# Tuning a nanobody against a Sphingobium LprI-like protein

The starting design was a 125-residue nanobody (VHH) lying across a largely helical face of its target, a Sphingobium protein with a lysozyme inhibitor LprI-like N-terminal domain. All structures and binding outcomes here are predictions, with no measurements behind them.

Target: MPVSAYAASCDAPRNGFDNVYCFAKVYMDLDRQLNENYVALMKLLNPAQKQVLRDGQRGWIAARDKQCYRSEGNSNAVNIDCALSTTRGRIQFLSDRLAECRGTGCNLSKLGRVGDS

Starting nanobody: QVQLVESGGGSVQAGGSLRLSCAASGQIGGITYMGWFRQAPGKEREGVAALVPIFRLKYYADSVKGRFTVSLDNAKNTVYLQMNSLKPEDTALYYCAALVSLTSKSSPEPDDIYWGQGTQVTVSA

Here is the predicted structure of the unmutated complex.
Amino acid sequence: MPVSAYAASCDAPRNGFDNVYCFAKVYMDLDRQLNENYVALMKLLNPAQKQVLRDGQRGWIAARDKQCYRSEGNSNAVNIDCALSTTRGRIQFLSDRLAECRGTGCNLSKLGRVGDS
Amino acid sequence: QVQLVESGGGSVQAGGSLRLSCAASGQIGGITYMGWFRQAPGKEREGVAALVPIFRLKYYADSVKGRFTVSLDNAKNTVYLQMNSLKPEDTALYYCAALVSLTSKSSPEPDDIYWGQGTQVTVSA
Repeated sequence: MPVSAYAASCDAPRNGFDNVYCFAKVYMDLDRQLNENYVALMKLLNPAQKQVLRDGQRGWIAARDKQCYRSEGNSNAVNIDCALSTTRGRIQFLSDRLAECRGTGCNLSKLGRVGDS
Repeated sequence: QVQLVESGGGSVQAGGSLRLSCAASGQIGGITYMGWFRQAPGKEREGVAALVPIFRLKYYADSVKGRFTVSLDNAKNTVYLQMNSLKPEDTALYYCAALVSLTSKSSPEPDDIYWGQGTQVTVSA
């Protein structure tokens, strides 16, 4: 019997463990896309600009965690919709900066932003 | 490309403790998800604990809360299940399952979760 016979389905999660697995699976793909956009953008920047983007990305990670993760005493929770939505927004933010750099020129005024806009 | 190797199972008396390990080997960049599951004879397989490291998210079945703790050693790519205050009803075959990031460029497959072979835990009255 194959060990991979776990019957979890993200189309029809049956319990909290399915939900956690499915969140992790979707987030792994988003994190990969985020990292790809970040790396591609970094390749187009000079050293000073790279530092601005790096600081912005660190700030975004901190903001995402503060907004979406709550830890009180012995309990903790992740707002899954918040984590997915904010990460999709950051993927788009980086994609927009990348398109600008490849097109008419990098929009340096936005490069260090922490928020979605 | 990735193998999960479970260890630490065995027999203990009620009230005792065991620590299960699930070591991931291969071209691994990190562990994205880790789940511990168990199956007793004549019962359905059930989730025991899950870990999503990026958010420090730990999720436990009600029957093990306060007694079991899941943890990760990133340097060893090894996930642990510390089982304290064991009860006869904890007797089961314990499996780990993991979703790992690869250092290669391969895309995830449709069933991209990896499973261990299982390790037996037996708790005597």

Numbering runs sequentially along each chain, not by an antibody scheme. The binder's CDR1 met target V20, Y21, A24 and M28, while CDR2 stretched from target F17 across F23 and Y27 to V78. CDR3 covered target Y21, K25 and M28, and framework residues gathered around target Y6. Every swap below is in the binder, and only variants that took the lead were carried forward.

## 1. T32Y

T32, in CDR1, rested against target A24 and M28. With tyrosine there, predicted affinity rose, and this variant became the current lead. Y32 kept target M28, gave up A24 and reached D31 with a hydrogen bond. The longer side chain probably helped by offering both a ring for the methionine and a hydroxyl for the aspartate.

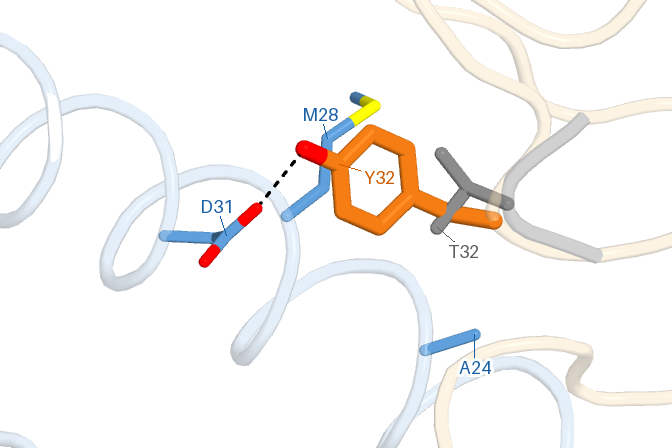
T32Y beside target A24, M28 and D31, with the old side chain gray, the new one orange and target residues blue. Each close-up shows one of several predicted models, with close polar atoms joined by dashes; the text goes by what most predictions agree on, which may be fewer bonds.

## 2. F55R

F55, in CDR2, nestled among target F23, Y27, R64, Y69, V78 and A83. F55R appeared to impair binding in the model. Arginine gained a salt bridge to target D65 and a backbone hydrogen bond to Y69, but lost Y27 and V78 and brought positive charge close to R64. The polar gains apparently could not repay the lost ring packing and likely repulsion.

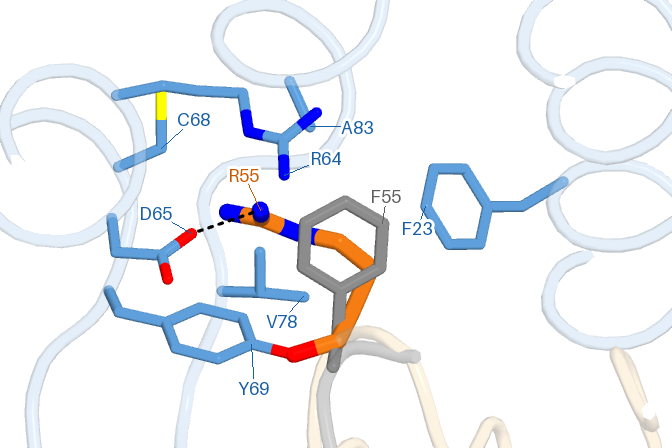
F55R with target F23, R64, D65, Y69, V78 and A83.

## 3. Y32F/F55K

This variant removed the CDR1 hydroxyl that bonded to target D31 and put lysine in the F55 pocket. The pair was expected to lower affinity sharply. F32 touched target Y27, M28 and D31 without a hydrogen bond. K55 bridged to target D65, but sat near R64 and lost Y69 and A83. Either swap could have hurt, and their shares cannot be separated.

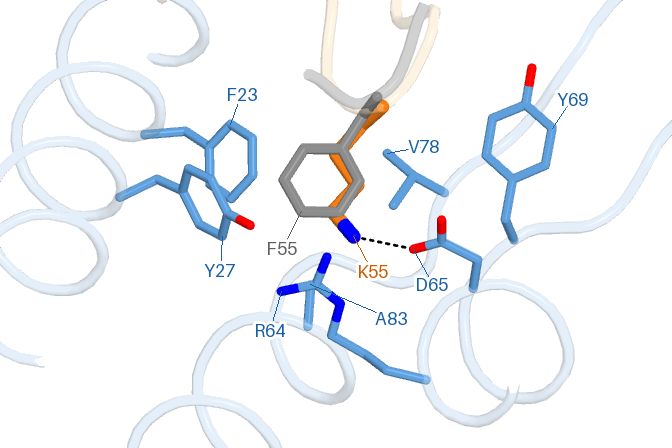
F55K among target F23, Y27, R64, D65 and V78.

## 4. Y32F/F55L

Y32F again removed the hydroxyl facing target D31, while leucine replaced the ring beside target F23 and Y27. The model said the interface weakened. F32 lacked the hydrogen bond, and L55 no longer reached target Y69 or A83. The drop was smaller than with lysine, suggesting that this pocket tolerated a neutral hydrophobe better than a positive charge.

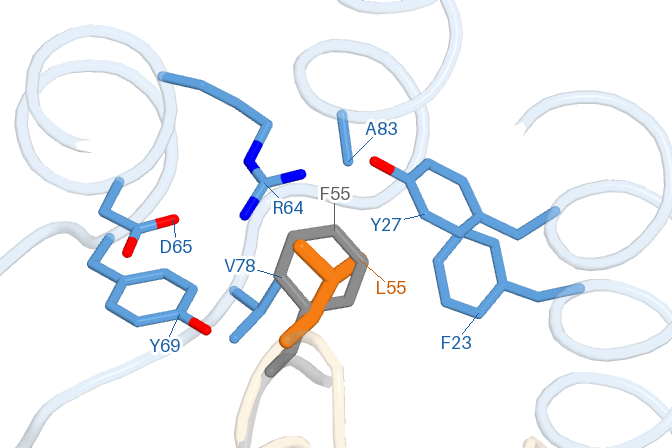
F55L with target F23, Y27, R64, Y69, V78 and A83.

## 5. Y33L/F55N

Y33, in CDR1, lay against target V20, Y21 and A24, and F55 occupied its largely hydrophobic pocket. With leucine and asparagine in their places, predicted affinity fell. L33 kept the same partners, whereas N55 retained only target F23. A small polar residue leaving the pocket underfilled is the likelier cause, though Y33L was never tested alone.

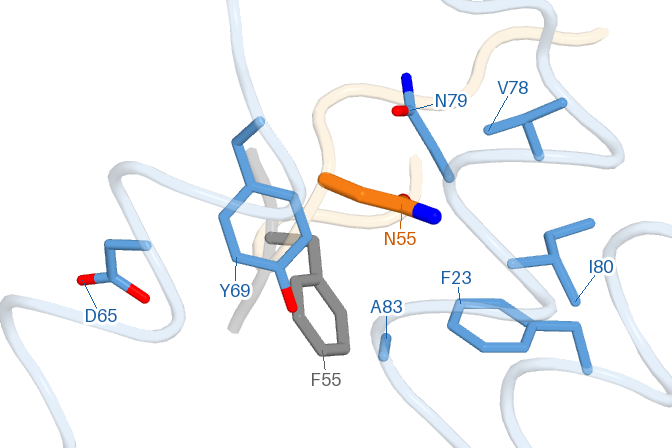
F55N near target F23, Y69, V78 and A83.

## 6. G30K/I54V

G30, in CDR1, had no stable partner, and I54, in CDR2, leaned on target Y27. G30K/I54V appeared to improve computed binding and became the current lead. K30 formed a salt bridge with target D31, V54 still met Y27, and binder Y32 now touched Y27 too. The charge pair is an attractive explanation, but the smaller valine may also have let neighbors settle.

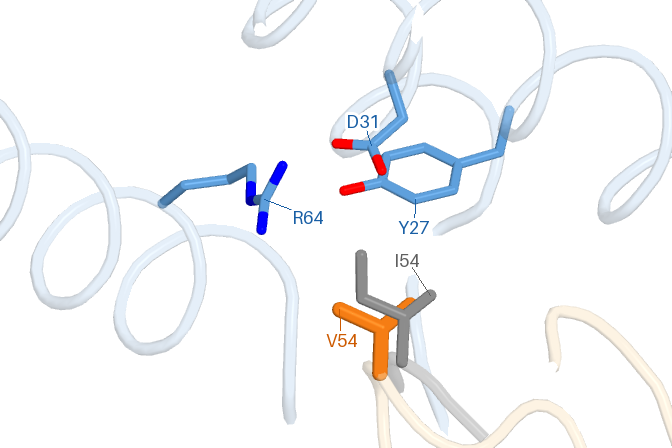
I54V beside target Y27, D31 and R64.

## 7. F55L/P110W

In the new lead, F55 contacted target F23, Y27, R64, V78 and A83, while P110, in CDR3, only grazed target M28. These swaps were expected to lower affinity. L55 lost target V78 and A83, and W110 found no lasting partner. Binder R56 picked up a salt bridge to target D65, without rescuing the variant. As in variant 4, leucine seemed to underfill the pocket.

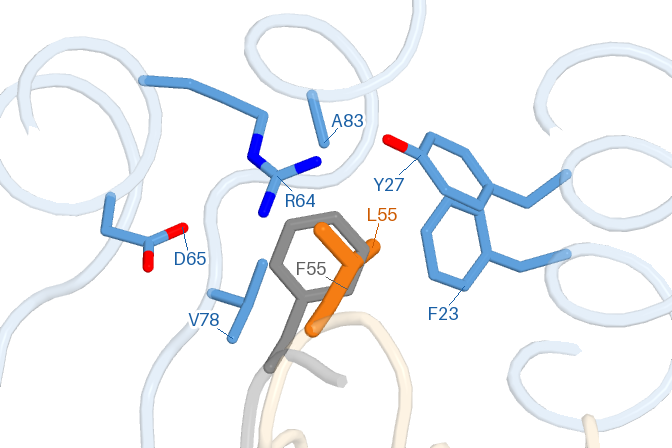
F55L with target F23, Y27, R64, V78 and A83.

## 8. Y32K/Y59F

Y32 touched target Y27 and M28 and hydrogen-bonded to D31, while Y59, in CDR2, covered target G16, F17 and V20. The model said Y32K/Y59F greatly weakened the interface. F59 kept its partners. K32 lost target Y27 and bridged to D31, while binder K30 lost its own bridge there. Position 32 probably did the damage, giving up a ring merely to replace an existing charge pair.

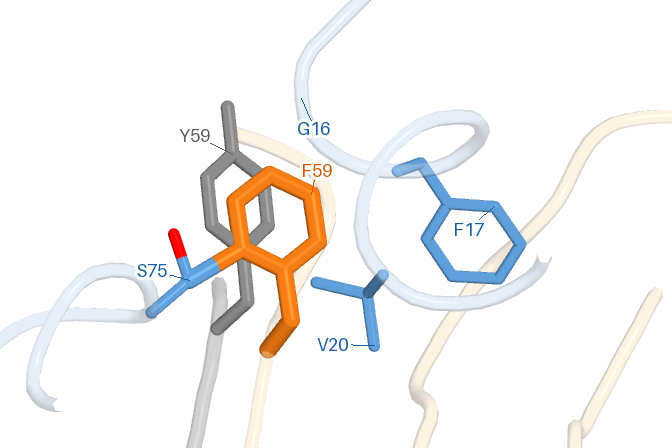
Y59F against target G16, F17 and V20.

## 9. R56I/S106H

R56, in CDR2, brushed target Y69 and N76, and S106, in CDR3, made no regular contact. With R56I/S106H, predicted affinity held steady, so the lead stayed. Neither new side chain engaged the target consistently, as would be expected for peripheral positions.

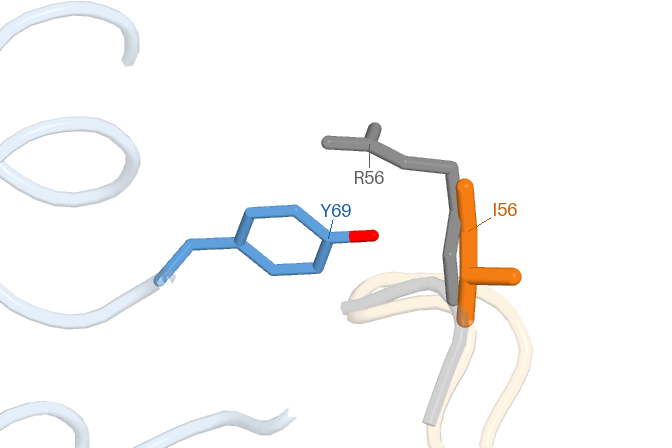
R56I near target Y69.

## 10. L99M

L99, in CDR3, sat against target A24, K25 and M28. L99M appeared to have little effect on modelled binding and was not kept. Methionine preserved those contacts and added target Y21. One flexible hydrophobe seemingly served as well as another, so a longer contact list did not guarantee a gain.

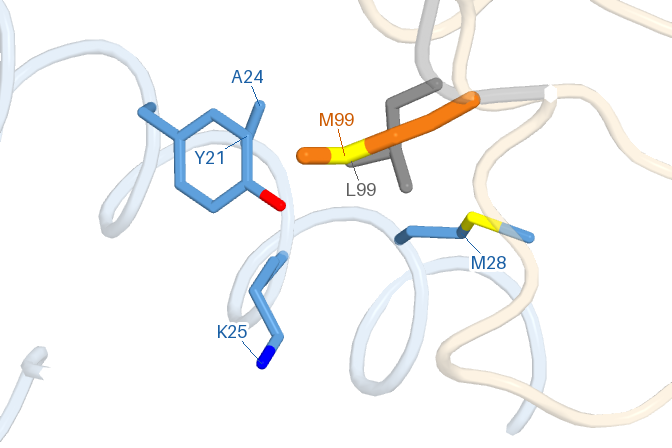
L99M among target Y21, A24, K25 and M28.

## 11. V100A/D111Q

Within CDR3, V100 skimmed target M28 and D111 formed a salt bridge with target K25. V100A/D111Q was expected to leave affinity about the same, and the lead was unchanged. A100 still skimmed the methionine, while Q111 lost the bridge. That bridge may have been worth little, or new contacts from binder F55 to target Y69 and binder L99 to target Y21 compensated.

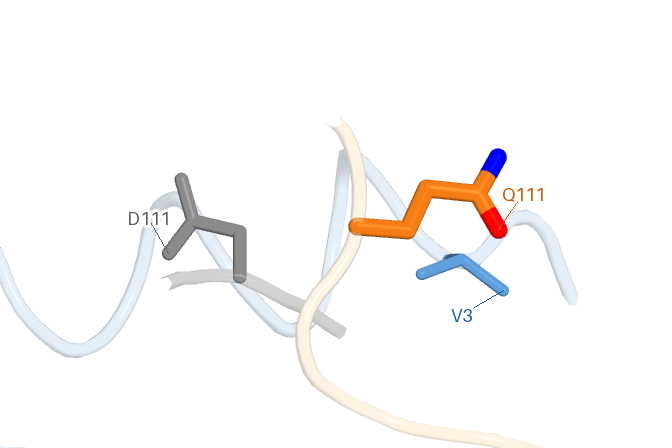
D111Q near target V3, with the old binder laid onto the new pose.

## 12. L57Q/L99F

L57, in CDR2, pressed against target F23 and V78, and L99 against target A24, K25 and M28. The model said this pair weakened the interface. Q57 made only glancing contacts, while F99 reached the same partners as the harmless M99. Losing hydrophobic packing at 57 is the simpler explanation, although the rigid ring at 99 could also have fitted poorly.

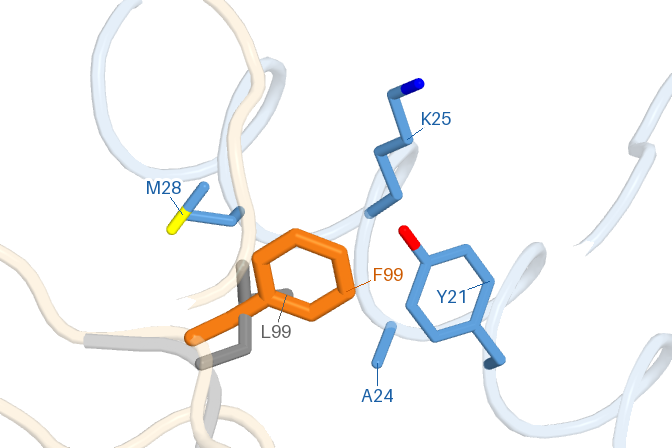
L99F among target Y21, A24, K25 and M28.

## 13. P108K/I113K

In CDR3, P108 lightly touched target R32, and I113 lay against target V3 and Y21. With lysine at both positions, predicted affinity held roughly steady, and the lead stood. Neither lysine found a stable partner, which suggests the isoleucine's packing had contributed little.

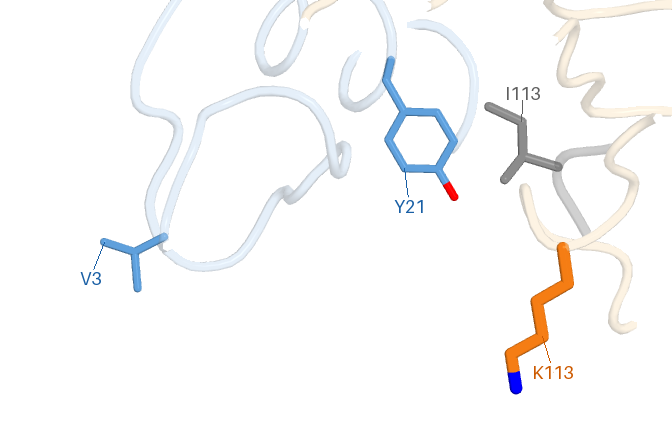
I113K near target V3 and Y21.

## 14. Y32N/V52P

Y32 spanned target Y27, M28 and D31, while V52, in CDR2, touched target F23. Y32N/V52P appeared to impair predicted binding severely. N32 kept only target M28, and P52 just brushed V20. Binder F55 also lost target R64, and binder L57 lost target F23. Asparagine was probably too short, and proline may have distorted CDR2 as well.

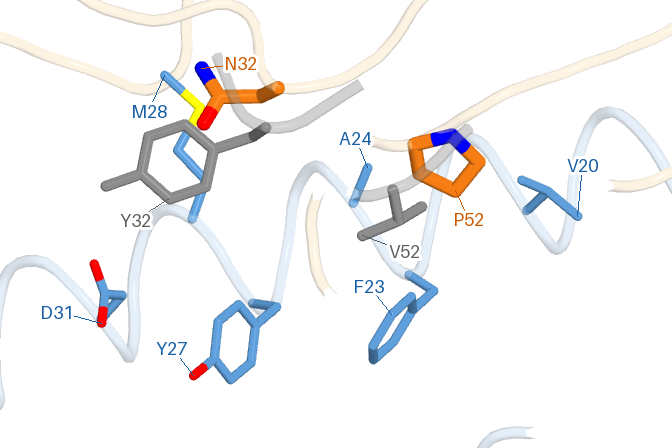
Y32N/V52P with target V20, F23, Y27, M28 and D31.

## 15. Y59I/S106T

Y59 covered target G16, F17 and V20, while S106 stood clear of the target. These swaps were expected to leave affinity intact, and neither was kept. I59 lost target G16 but held F17 and V20, and T106 stayed unengaged. This patch apparently did not require an aromatic ring.

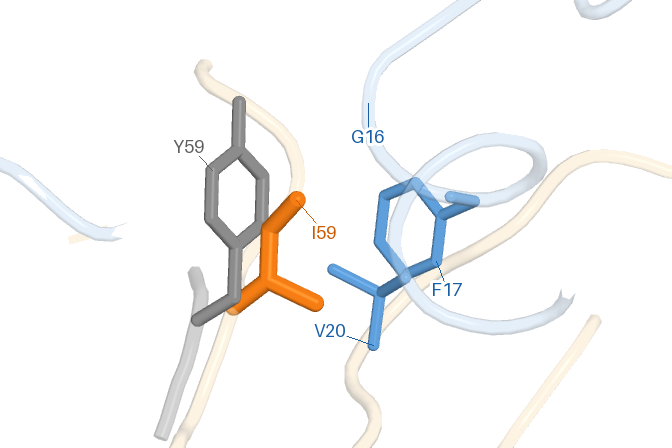
Y59I beside target G16, F17 and V20.

## 16. K30R/Y32L

Both CDR1 residues engaged target D31, K30 by a salt bridge and Y32 by a hydrogen bond. The model said K30R/Y32L weakened the interface drastically. R30 preserved the bridge, but L32 touched only target M28, losing Y27 and D31. That points toward the missing tyrosine, consistent with the earlier variants that removed it.

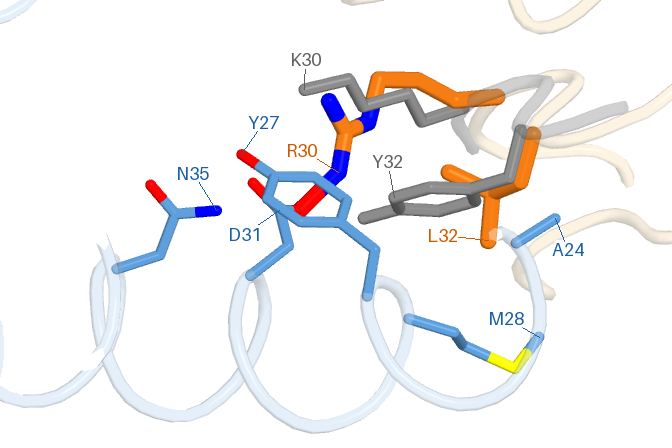
K30R/Y32L with target Y27, M28 and D31.

## 17. Y59R/S106R

Arginine replaced both Y59, over target G16, F17 and V20, and the unengaged S106. Predicted affinity held about steady, leaving the lead in place. R59 still touched target F17 and V20, presumably through its aliphatic stem, and R106 found no partner. Position 59 seemed far more forgiving than 55.

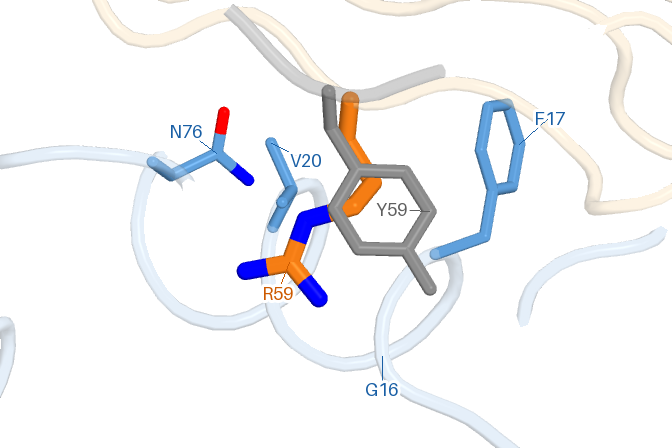
Y59R beside target G16, F17 and V20.

## 18. A50I/I113E

A50, in CDR2, touched only target F17, while I113 met target V3 and Y21. A50I/I113E appeared to improve computed binding and took the lead. I50 extended across target F17, V20 and Y21. E113 hydrogen-bonded to target Y21 and formed a salt bridge with K25, while binder D112 gained target M28 and a bridge to R32. Fuller packing and complementary charge both plausibly helped, but neither swap was isolated.

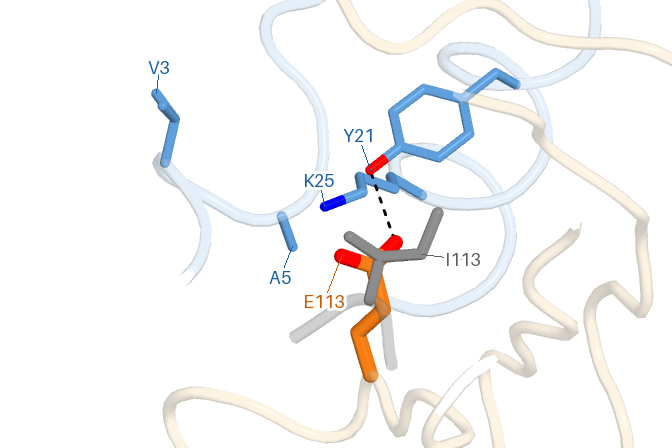
I113E with target V3, A5, Y21 and K25.

## The resulting design

Variant 18 was the best overall, carrying G30K/T32Y/A50I/I54V/I113E. Its predicted binding was far better than the starting design's, and its interface was modelled with confidence.

Final nanobody: QVQLVESGGGSVQAGGSLRLSCAASGQIGKIYYMGWFRQAPGKEREGVAILVPVFRLKYYADSVKGRFTVSLDNAKNTVYLQMNSLKPEDTALYYCAALVSLTSKSSPEPDDEYWGQGTQVTVSA

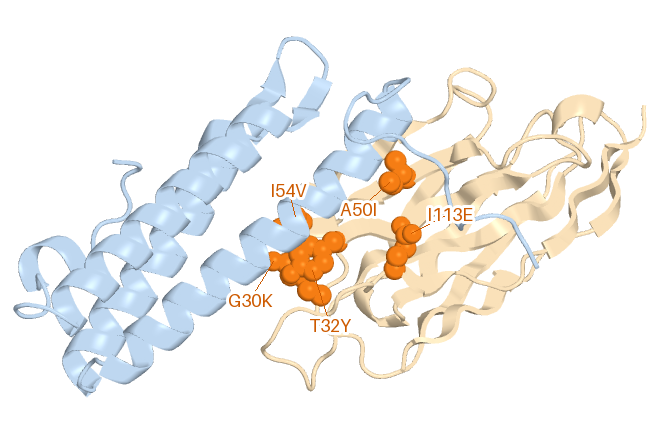
The final complex, with the target pale blue, the binder pale orange and side chains that differ from the start as orange spheres.

## What this target wants

The predictions favor two aromatic anchors. Binder position 32 suits tyrosine, which spans target Y27 and M28 and hydrogen-bonds to D31. Position 55 suits phenylalanine, among target F23, Y27, R64, V78 and A83. Every variant that replaced either anchor fared worse, although only T32Y and F55R tested these positions alone.

Around them, the models favor hydrophobic side chains: isoleucine at 50 over target F17, V20 and Y21, valine at 54, leucine at 57, and leucine or methionine at 99. Binder Y33, F37, R45 and W115 complete the surface, the last three around target Y6. Complementary charges suit the edges, with binder K30 facing target D31, E113 facing K25, and D112 facing R32. Support for 30, 50, 54, 57 and 113 comes from paired swaps, so individual credit remains uncertain.

Positions 56, 59, 106 and 108 looked tolerant, with little to gain from the swaps tried. The predictions argue against positive or smaller side chains at 55, and more tentatively against a polar residue at 57 or proline at 52. Above all, they disfavor trading an aromatic anchor for a salt bridge.